A proline at the end of a strand, just before the chain turns through a short loop into a helix, marks this site on the molybdopterin synthase sulfur carrier subunit from Actinomycetes. The binder was a 125-residue nanobody, numbered here sequentially along its chain. All structures and effects on binding were computed, and none was measured.

Target sequence: MKTVQTTETAVVTLTVRYFAAAKAAAGTAEEQLEVPAGATIDEALAAARSRHDTEFARVLERCSFLLDEVAVRDKSQVVHEGATLDVLPPFAGG

Starting nanobody: QVQLQESGGGLVQAGGSLRLSCAASGRIFSIIFMGWFRKAPGKEREFVAAIYVHGSRTYYADSVKGRFAFSRDNAKNTVYLQMNSLKPEDTAVYYCVATRQFTTRLGRPENWEYWGQGTQVTVSS

Predicted complex (target, then binder):
């Protein structure tokens, strides 16, 4: 008997919020993102990048991030269900 | 549009190995899963393996786990299926598949938007 684990993946849904230049590049203030369970911040950012254009990718390279309002130092950190990831361009002008 | 091109199929004796390749081209930046299905005569299409393209997560059918290894070339949009310890039951046409939409049900053929032409793998006893 096959189990759910062999042909299914668990999903985590997070909210990505974009500020300033990131909001302009994304064309929206926020979006929901689905990633496989166990996905890291890096993987979530790659998924977000794939939904947007080259300008968004350039802006994103310069951003810092908060996960549930805590500064991200290590993008290998796993995102949890219902997390909020804030995308913050460099301080005012850069 | 996304185009998928398989290669590497062939005839091999039981216990042998083959490596399948699939090159993706076109509007590939939005692909989030790539995978392999197979179709044997008289059987329905069967999920073999998948990979989440934004990470290193791989998924395998129970029938191939431990024998097949799925990998992706980061420099190219090419994925590989290394098939070891092949059995006659592995004989099938193998299809490279891809989707731009997230799905939790990887084993359902209808959840995969793009299909290659298939490559025949024949394992003789």
């Amino acid at each position: 008997m096959k189990t759910v684990q062999t042909t299914e993946t668990a999903v985590v849904t997070l909210t990505v919020r974009y500020f300033a230049a990131a909001k302009a590049a994304a064309g929206t203030a926020e979006e929901q993102l689905e990633v496989p369970a166990g996905a890291t911040i890096d993987e979530a950012l790659a998924a977000a990048r794939s939904r947007h254009d080259t300008e968004f990718a350039r802006v994103l390279e310069r951003c810092s991030f908060l996960l549930d309002e805590v500064a991200v130092r290590d993008k290998s950190q796993v995102v949890h269900e219902g997390a909020t990831l804030d995308v913050l361009p460099p301080f005012a002008g850069g | 549009q996304v185009q998928l091109q398989e290669s590497g199929g062939g005839l091999v004796q039981a216990g042998g190995s083959l490596r399948l390749s699939c090159a993706a081209s076109g509007r590939i930046f939005s692909i989030i899963f790539m995978g392999w299905f197979r179709k044997a005569p008289g059987k329905e299409r069967e999920f073999v393996a998948a990979i989440y393209v934004h990470g290193s997560r791989t998924y395998y059918a129970d029938s191939v786990k431990g024998r097949f290894a799925f990998s992706r070339d980061n420099a190219k949009n090419t994925v590989y299926l290394q098939m070891n310890s092949l059995k006659p039951e592995d004989t099938a046409v193998y299809y490279c598949v891809a989707t731009r939409q997230f799905t939790t049900r990887l084993g359902r053929p209808e959840n995969w938007e793009y299909w290659g032409q298939g490559t025949q793998v024949t394992v003789s006893s």

In the starting model, the binder's CDR2 lay against the target's P36, G38 and the helix carrying E43, A46 and A47. CDR3 ran along target residues T7 to V11 and reached E34 to P36. Each candidate was made from, and compared with, the best design so far, called the parent.

## Candidate 1: positions 55 and 57

G55->A/R57->V ranked lower than the parent. In CDR2, G55 had only grazed the target's E43, while R57 had packed on P36 and G38, hydrogen-bonded to the G38 backbone and formed a salt bridge with E43. Valine cannot make those polar side-chain contacts, and alanine restricts a backbone more than glycine does. The candidate had no reliable pose, and either replacement could have been responsible.

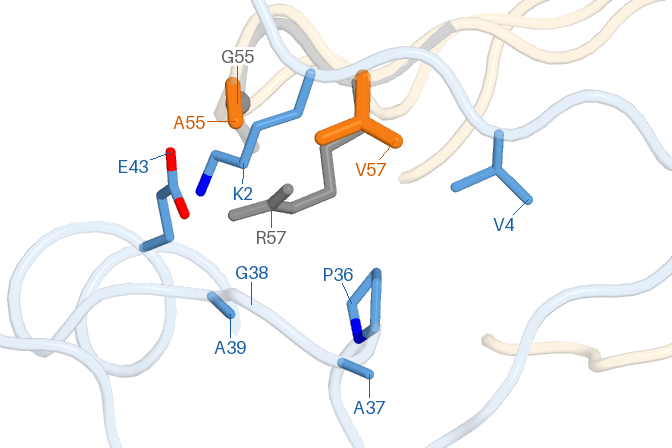
G55->A/R57->V near target P36, G38 and E43, with old side chains in gray, new ones in orange and target residues in blue. Only one of the repeated predictions is pictured each time, with dashes for its possible hydrogen bonds; the text goes by what most predictions agree on, which may be fewer bonds.

## Candidate 2: positions 52 and 55

Y52->D/G55->A was predicted to be harmful, and the model could not place it with confidence. The binder's Y52 had rested on the target's P36. Aspartate removed that ring and would bring negative charge near the target's E43, a plausible cost that could not be separated from the effect of G55->A.

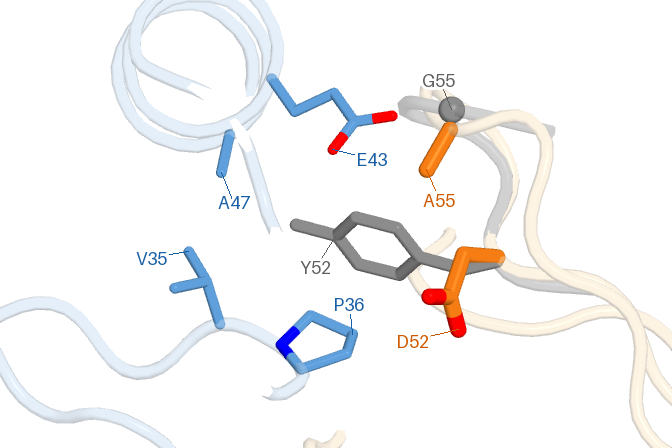
Y52->D/G55->A laid onto the parent's pose, near target P36 and E43.

## Candidate 3: positions 30 and 59

With S30->A/Y59->N, computed binding went down. S30 in CDR1 had made no consistent contact, whereas Y59 in CDR2 had packed on the target's T9. Losing the aromatic surface was the likelier cause, though no dependable pose emerged to show it.

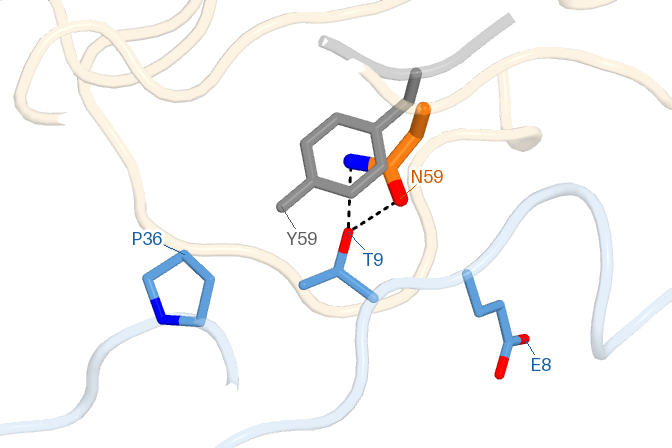
Y59->N beside target E8, T9 and P36.

## Candidate 4: positions 54 and 55

H54->I/G55->A ranked worse and left the binding mode uncertain. The binder's H54 had lain on A46 and A47 of the target helix, where a branched isoleucine might fit less well than a flat ring. Every candidate carrying G55->A had now fallen, but always alongside another replacement.

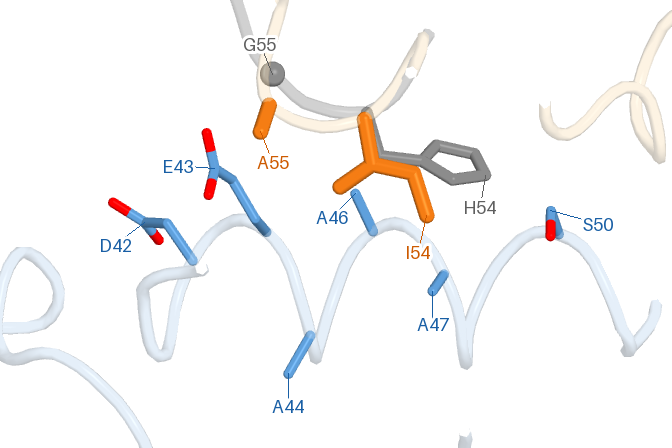
H54->I/G55->A laid onto the parent's pose, near target E43, A46 and A47.

## Candidate 5: positions 52 and 102

Y52->D/F102->L was predicted to be damaging. F102 in CDR3 had covered the target's V11, E34, V35 and P36, so the pair took two aromatic rings away from the proline at once. No convincing pose remained, and the cost of each was unresolved.

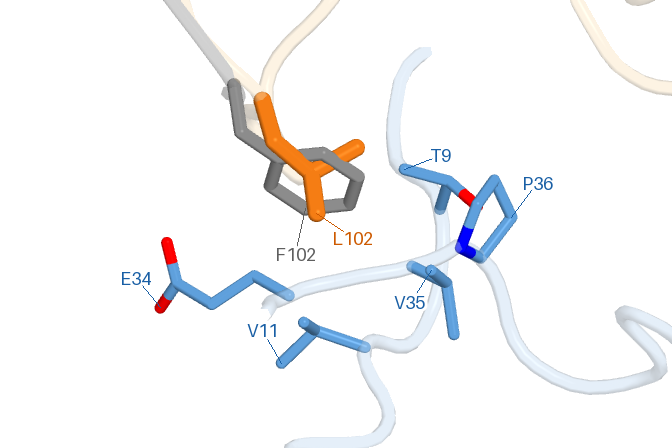
F102->L laid onto the parent's pose, by target V11, E34, V35 and P36.

## Candidate 6: positions 30 and 102

S30->L/F102->R also ranked lower, without a settled pose. The binder's S30 had offered no steady contact to lose. Arginine at 102 could in principle pair with the target's E34, but it probably suited the largely nonpolar patch of V11, V35 and P36 less than phenylalanine had.

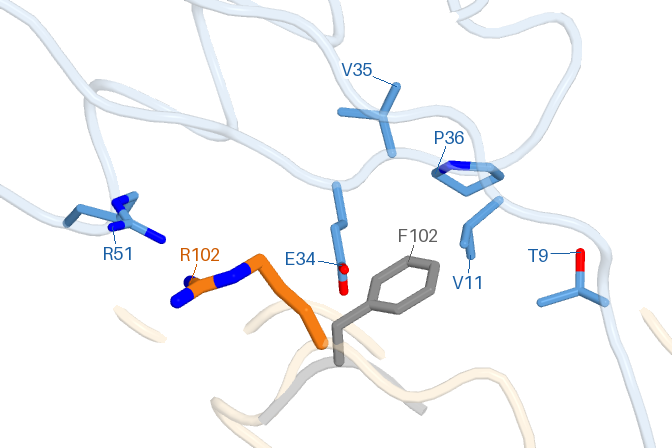
F102->R near target V11, E34, V35 and P36.

## Candidate 7: position 29

Computed binding fell with F29->Y, and the pose became uncertain. F29 in CDR1 had only brushed the target's S50, so the contacts did not explain why an added hydroxyl mattered.

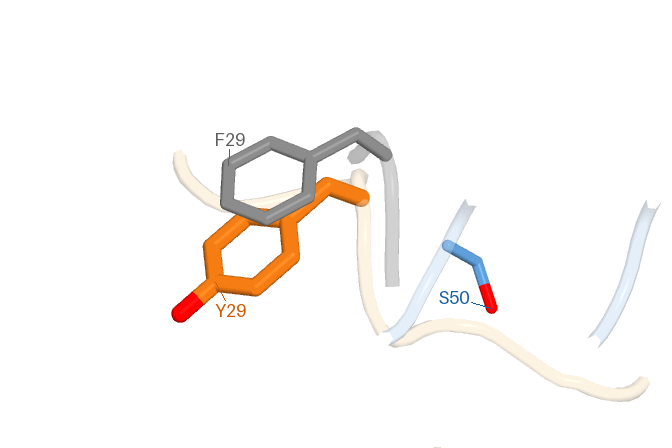
F29->Y near target S50.

## Candidate 8: positions 52 and 59

Y52->W/Y59->W ranked higher and became the parent. Where the binder's Y52 had packed only on P36, W52 spread over the target's V35, P36, A39 and E43. W59 kept the contact with T9 and also reached P36. The binder's R57 gave up its packing on P36 and its salt bridge with E43, and gained a hydrogen bond to the A37 backbone.

Proline's ring packs well against aromatic faces, and the broader indoles probably covered it and its neighbors more fully. The gain belonged to the pair, since neither replacement was made alone here.

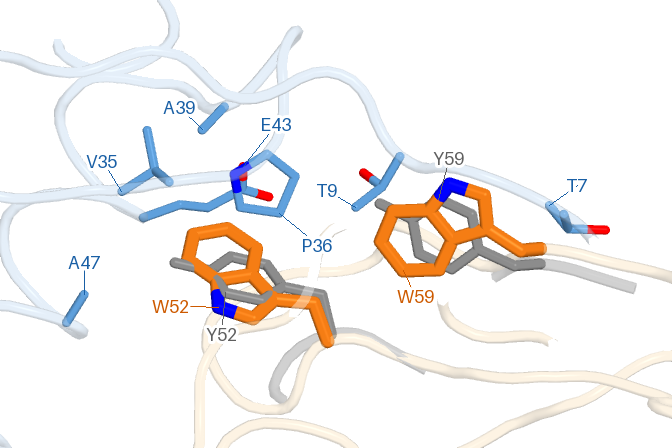
Y52->W/Y59->W around target T9, V35, P36, A39 and E43.

## Candidate 9: position 54

H54->Y ranked worse than the new parent. Besides packing on the target's A46 and A47, the binder's H54 had by now been hydrogen-bonding to S50. With no trustworthy pose for tyrosine the reason was uncertain, but both this and the earlier isoleucine result fitted a preference for a compact, polar ring.

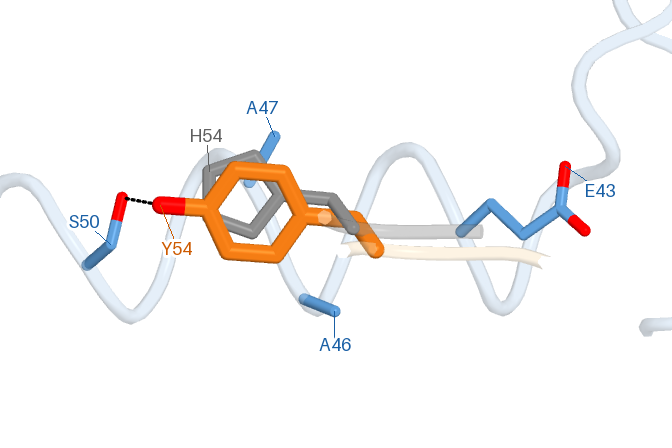
H54->Y against target A46, A47 and S50.

## Candidate 10: positions 57 and 59

R57->N/W59->F was predicted to be harmful. The binder's N57 preserved the hydrogen bond to the target's A37 backbone, but F59 no longer packed on T9 and scarcely reached P36. The visible loss was therefore at 59, although asparagine could have contributed.

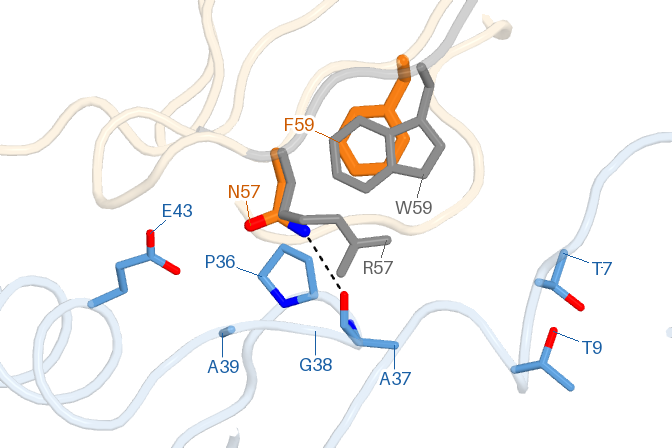
R57->N/W59->F near target T9, P36 and A37.

## Candidate 11: position 104

T104->R was predicted to be advantageous and was carried forward. In CDR3, T104 had made a backbone-to-backbone hydrogen bond with the target's T9 and packed on T9 and V11. Arginine kept that bond and the V11 contact, gave up packing on T9 and formed a salt bridge with E34. Its long chain and positive tip seemed well matched to a valine beside an acid.

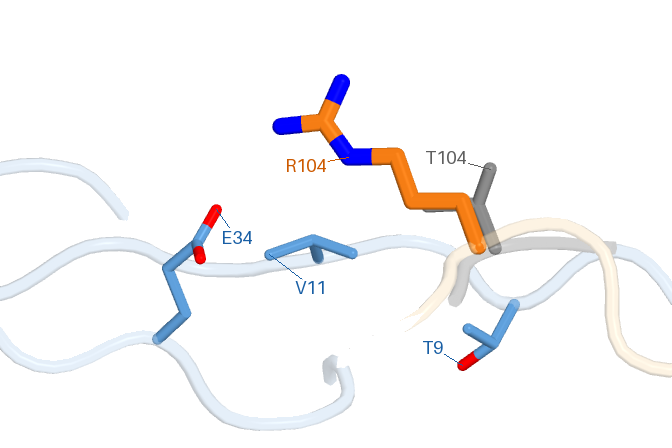
T104->R with target T9, V11 and E34.

## Candidate 12: position 102

F102->I lowered computed binding. Isoleucine still touched the target's V11 and E34 but lost V35 and P36. The binder also lost the R104 salt bridge with E34 and the L106 backbone bond with T7. This single replacement suggested that the ring's reach mattered beyond simple hydrophobicity, consistent with the leucine and arginine candidates.

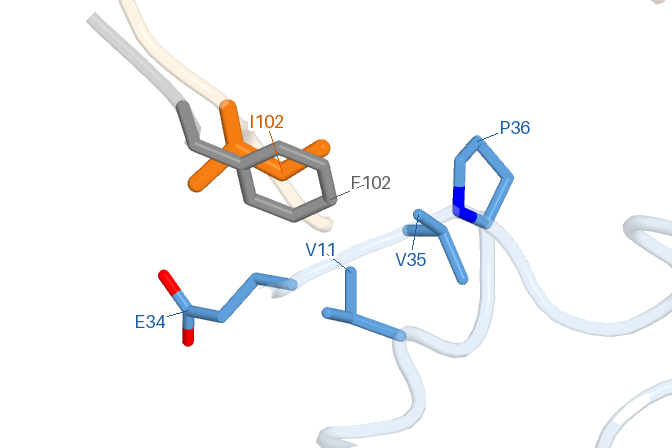
F102->I beside target V11, E34, V35 and P36.

## Candidate 13: position 57

R57->L was predicted to be tolerated, ranking about level with the parent, which was retained. Leucine exchanged the hydrogen bond to the target's A37 backbone for packing on P36 and G38, and the binder's S56 gained a backbone hydrogen bond to E43. The changes apparently balanced, so this parent did not need a charge at 57.

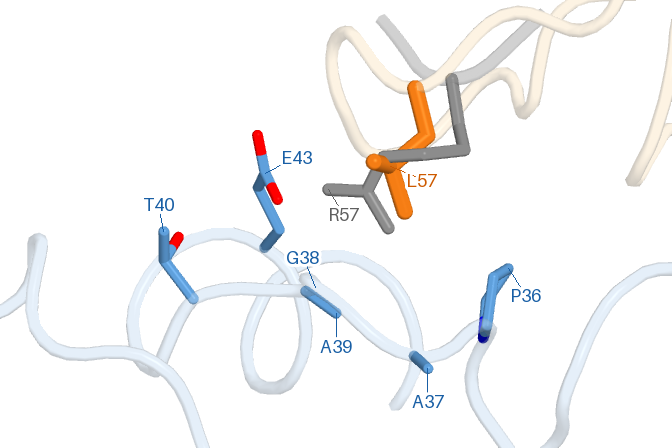
R57->L near target P36, A37, G38 and E43.

## Candidate 14: position 59

W59->F, this time alone, ranked lower. Phenylalanine packed on the target's T9 and P36 as tryptophan had, while the salt bridge between the binder's R104 and E34 disappeared. The smaller ring may have covered the same residues less completely, but the contacts gave no clear explanation.

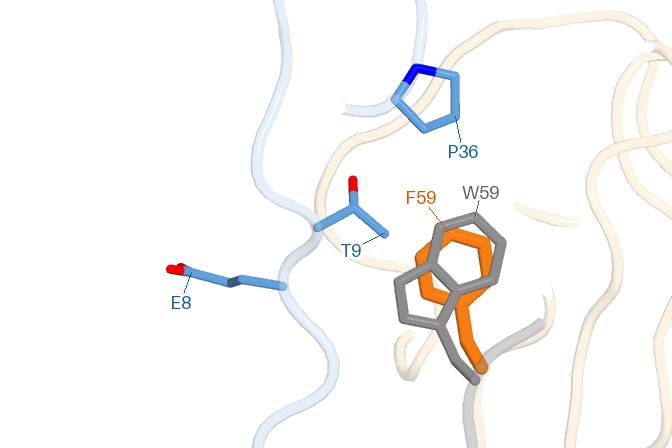
W59->F beside target T9 and P36.

## Candidate 15: positions 29 and 106

Computed binding went up with F29->S/L106->F, which became the parent. The binder's S29, like F29, only skimmed the target's S50. In CDR3, F106 kept leucine's backbone bond with T7 and added packing along T7, E8 and T9. That extra coverage was the likelier source of the gain, though neither replacement was isolated. The salt bridge from the binder's R104 to E34 was lost here too, so a better ranking did not require it.

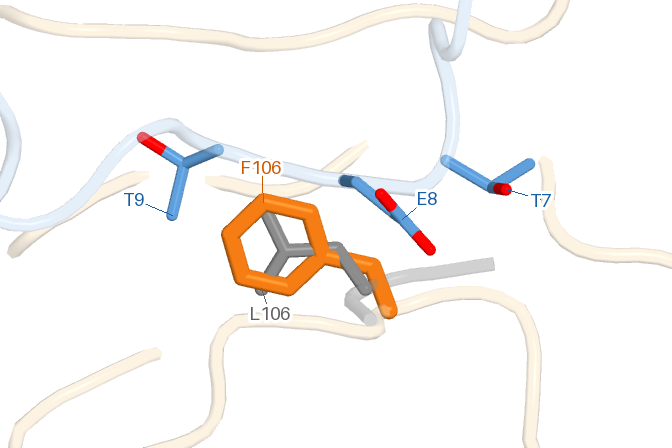
L106->F along target T7, E8 and T9.

## Candidate 16: positions 33 and 59

F33->V/W59->L ranked far worse, and no credible pose was found. F33 in CDR1 had packed on the target's P36, and W59 on T9 and P36. Putting smaller aliphatic side chains in place of both rings probably left the proline poorly covered.

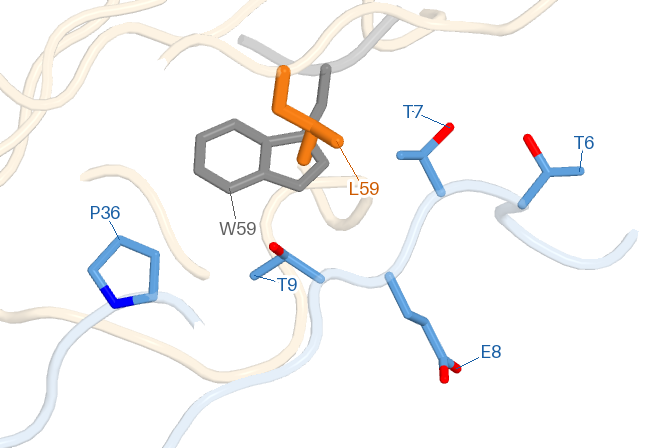
W59->L near target T9 and P36.

## Candidate 17: position 59

W59->Y, a return to the starting residue, was predicted to be harmful. Tyrosine held the target's T9 but lost P36, and a new backbone bond between the binder's G107 and T7 did not compensate. Together with the phenylalanine result, this showed that tryptophan at 59 mattered to the ranking in its own right.

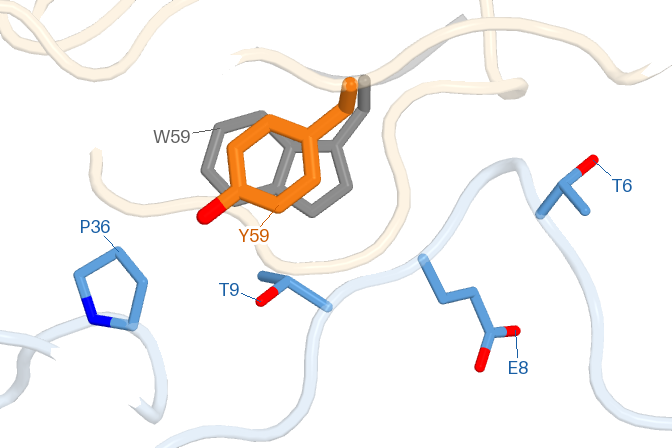
W59->Y near target T9 and P36.

## Candidate 18: positions 52 and 106

W52->I/F106->H sent computed binding sharply down and left no reliable pose. The binder's W52 had spanned the target's V35, P36, A39 and E43, while F106 had lined T7 to T9. A much smaller side chain and a more polar ring may have weakened both areas, in unknown proportions.

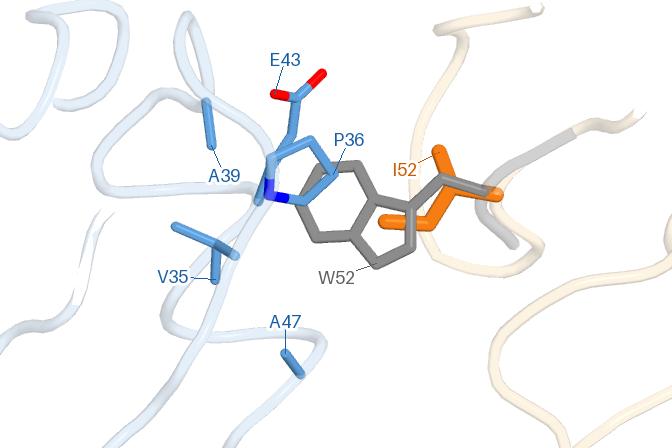
W52->I laid onto the parent's pose, near target V35, P36, A39 and E43.

## Candidate 19: positions 105 and 106

R105->S/F106->Y ranked lower. The binder's R105 had packed on the target's E8 and formed a salt bridge with it, whereas serine made only a hydrogen bond. Y106 kept phenylalanine's contacts. Elsewhere in the binder, G107 gained a backbone hydrogen bond to T7 and framework D62 lost its packing on T6. The reduced contact with E8 was a plausible cause, though the tyrosine could not be cleared.

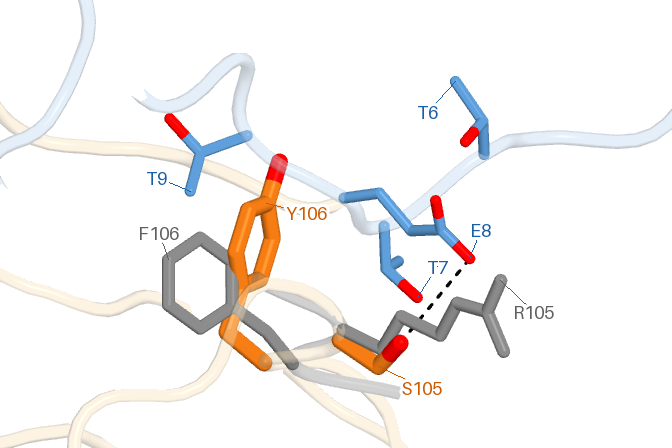
R105->S/F106->Y along target T6, T7, E8 and T9.

## What the predictions favored

The best design was candidate 15, carrying F29->S/Y52->W/Y59->W/T104->R/L106->F. It ranked far higher than the start, with a moderately confident predicted interface.

Final nanobody: QVQLQESGGGLVQAGGSLRLSCAASGRISSIIFMGWFRKAPGKEREFVAAIWVHGSRTWYADSVKGRFAFSRDNAKNTVYLQMNSLKPEDTAVYYCVATRQFTRRFGRPENWEYWGQGTQVTVSS

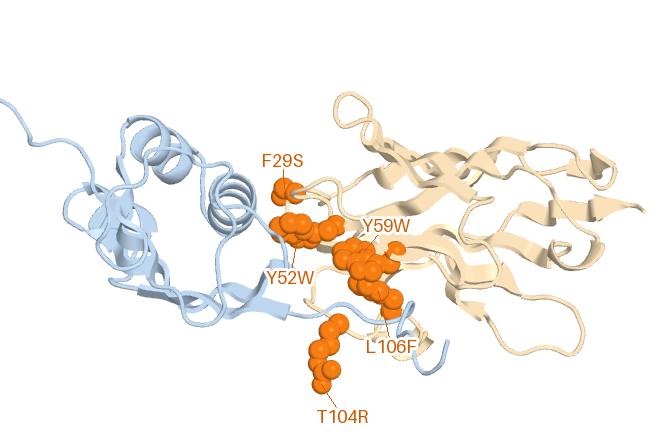
The final complex, with the target in pale blue, the binder in pale orange and side chains that differ from the start as orange spheres.

Above all, the predictions favored aromatic coverage of the target's P36, supplied by the binder's F33, W52, W59 and F102. The evidence was most direct for tryptophan at 59 and phenylalanine at 102, where single replacements ranked lower. Against the target helix, they favored the compact H54, which packed on A46 and A47 and hydrogen-bonded to S50.

Along the target's T7 to V11, they favored CDR3 backbone bonds from 104 and 106, with arginine at 104 packing on T9 and V11, arginine at 105 pairing with E8, and phenylalanine at 106. Support for the last two came from paired replacements. The binder's position 57 accepted leucine as well as arginine, and the final design had no salt bridge to the target's E34 or E43.

The main thing to avoid, by these predictions, was shrinking the rings around P36 or replacing them with aliphatic or charged side chains. Tyrosine at the binder's 29 or 54 was also disfavored, and alanine at 55 remained suspect without having been tested alone.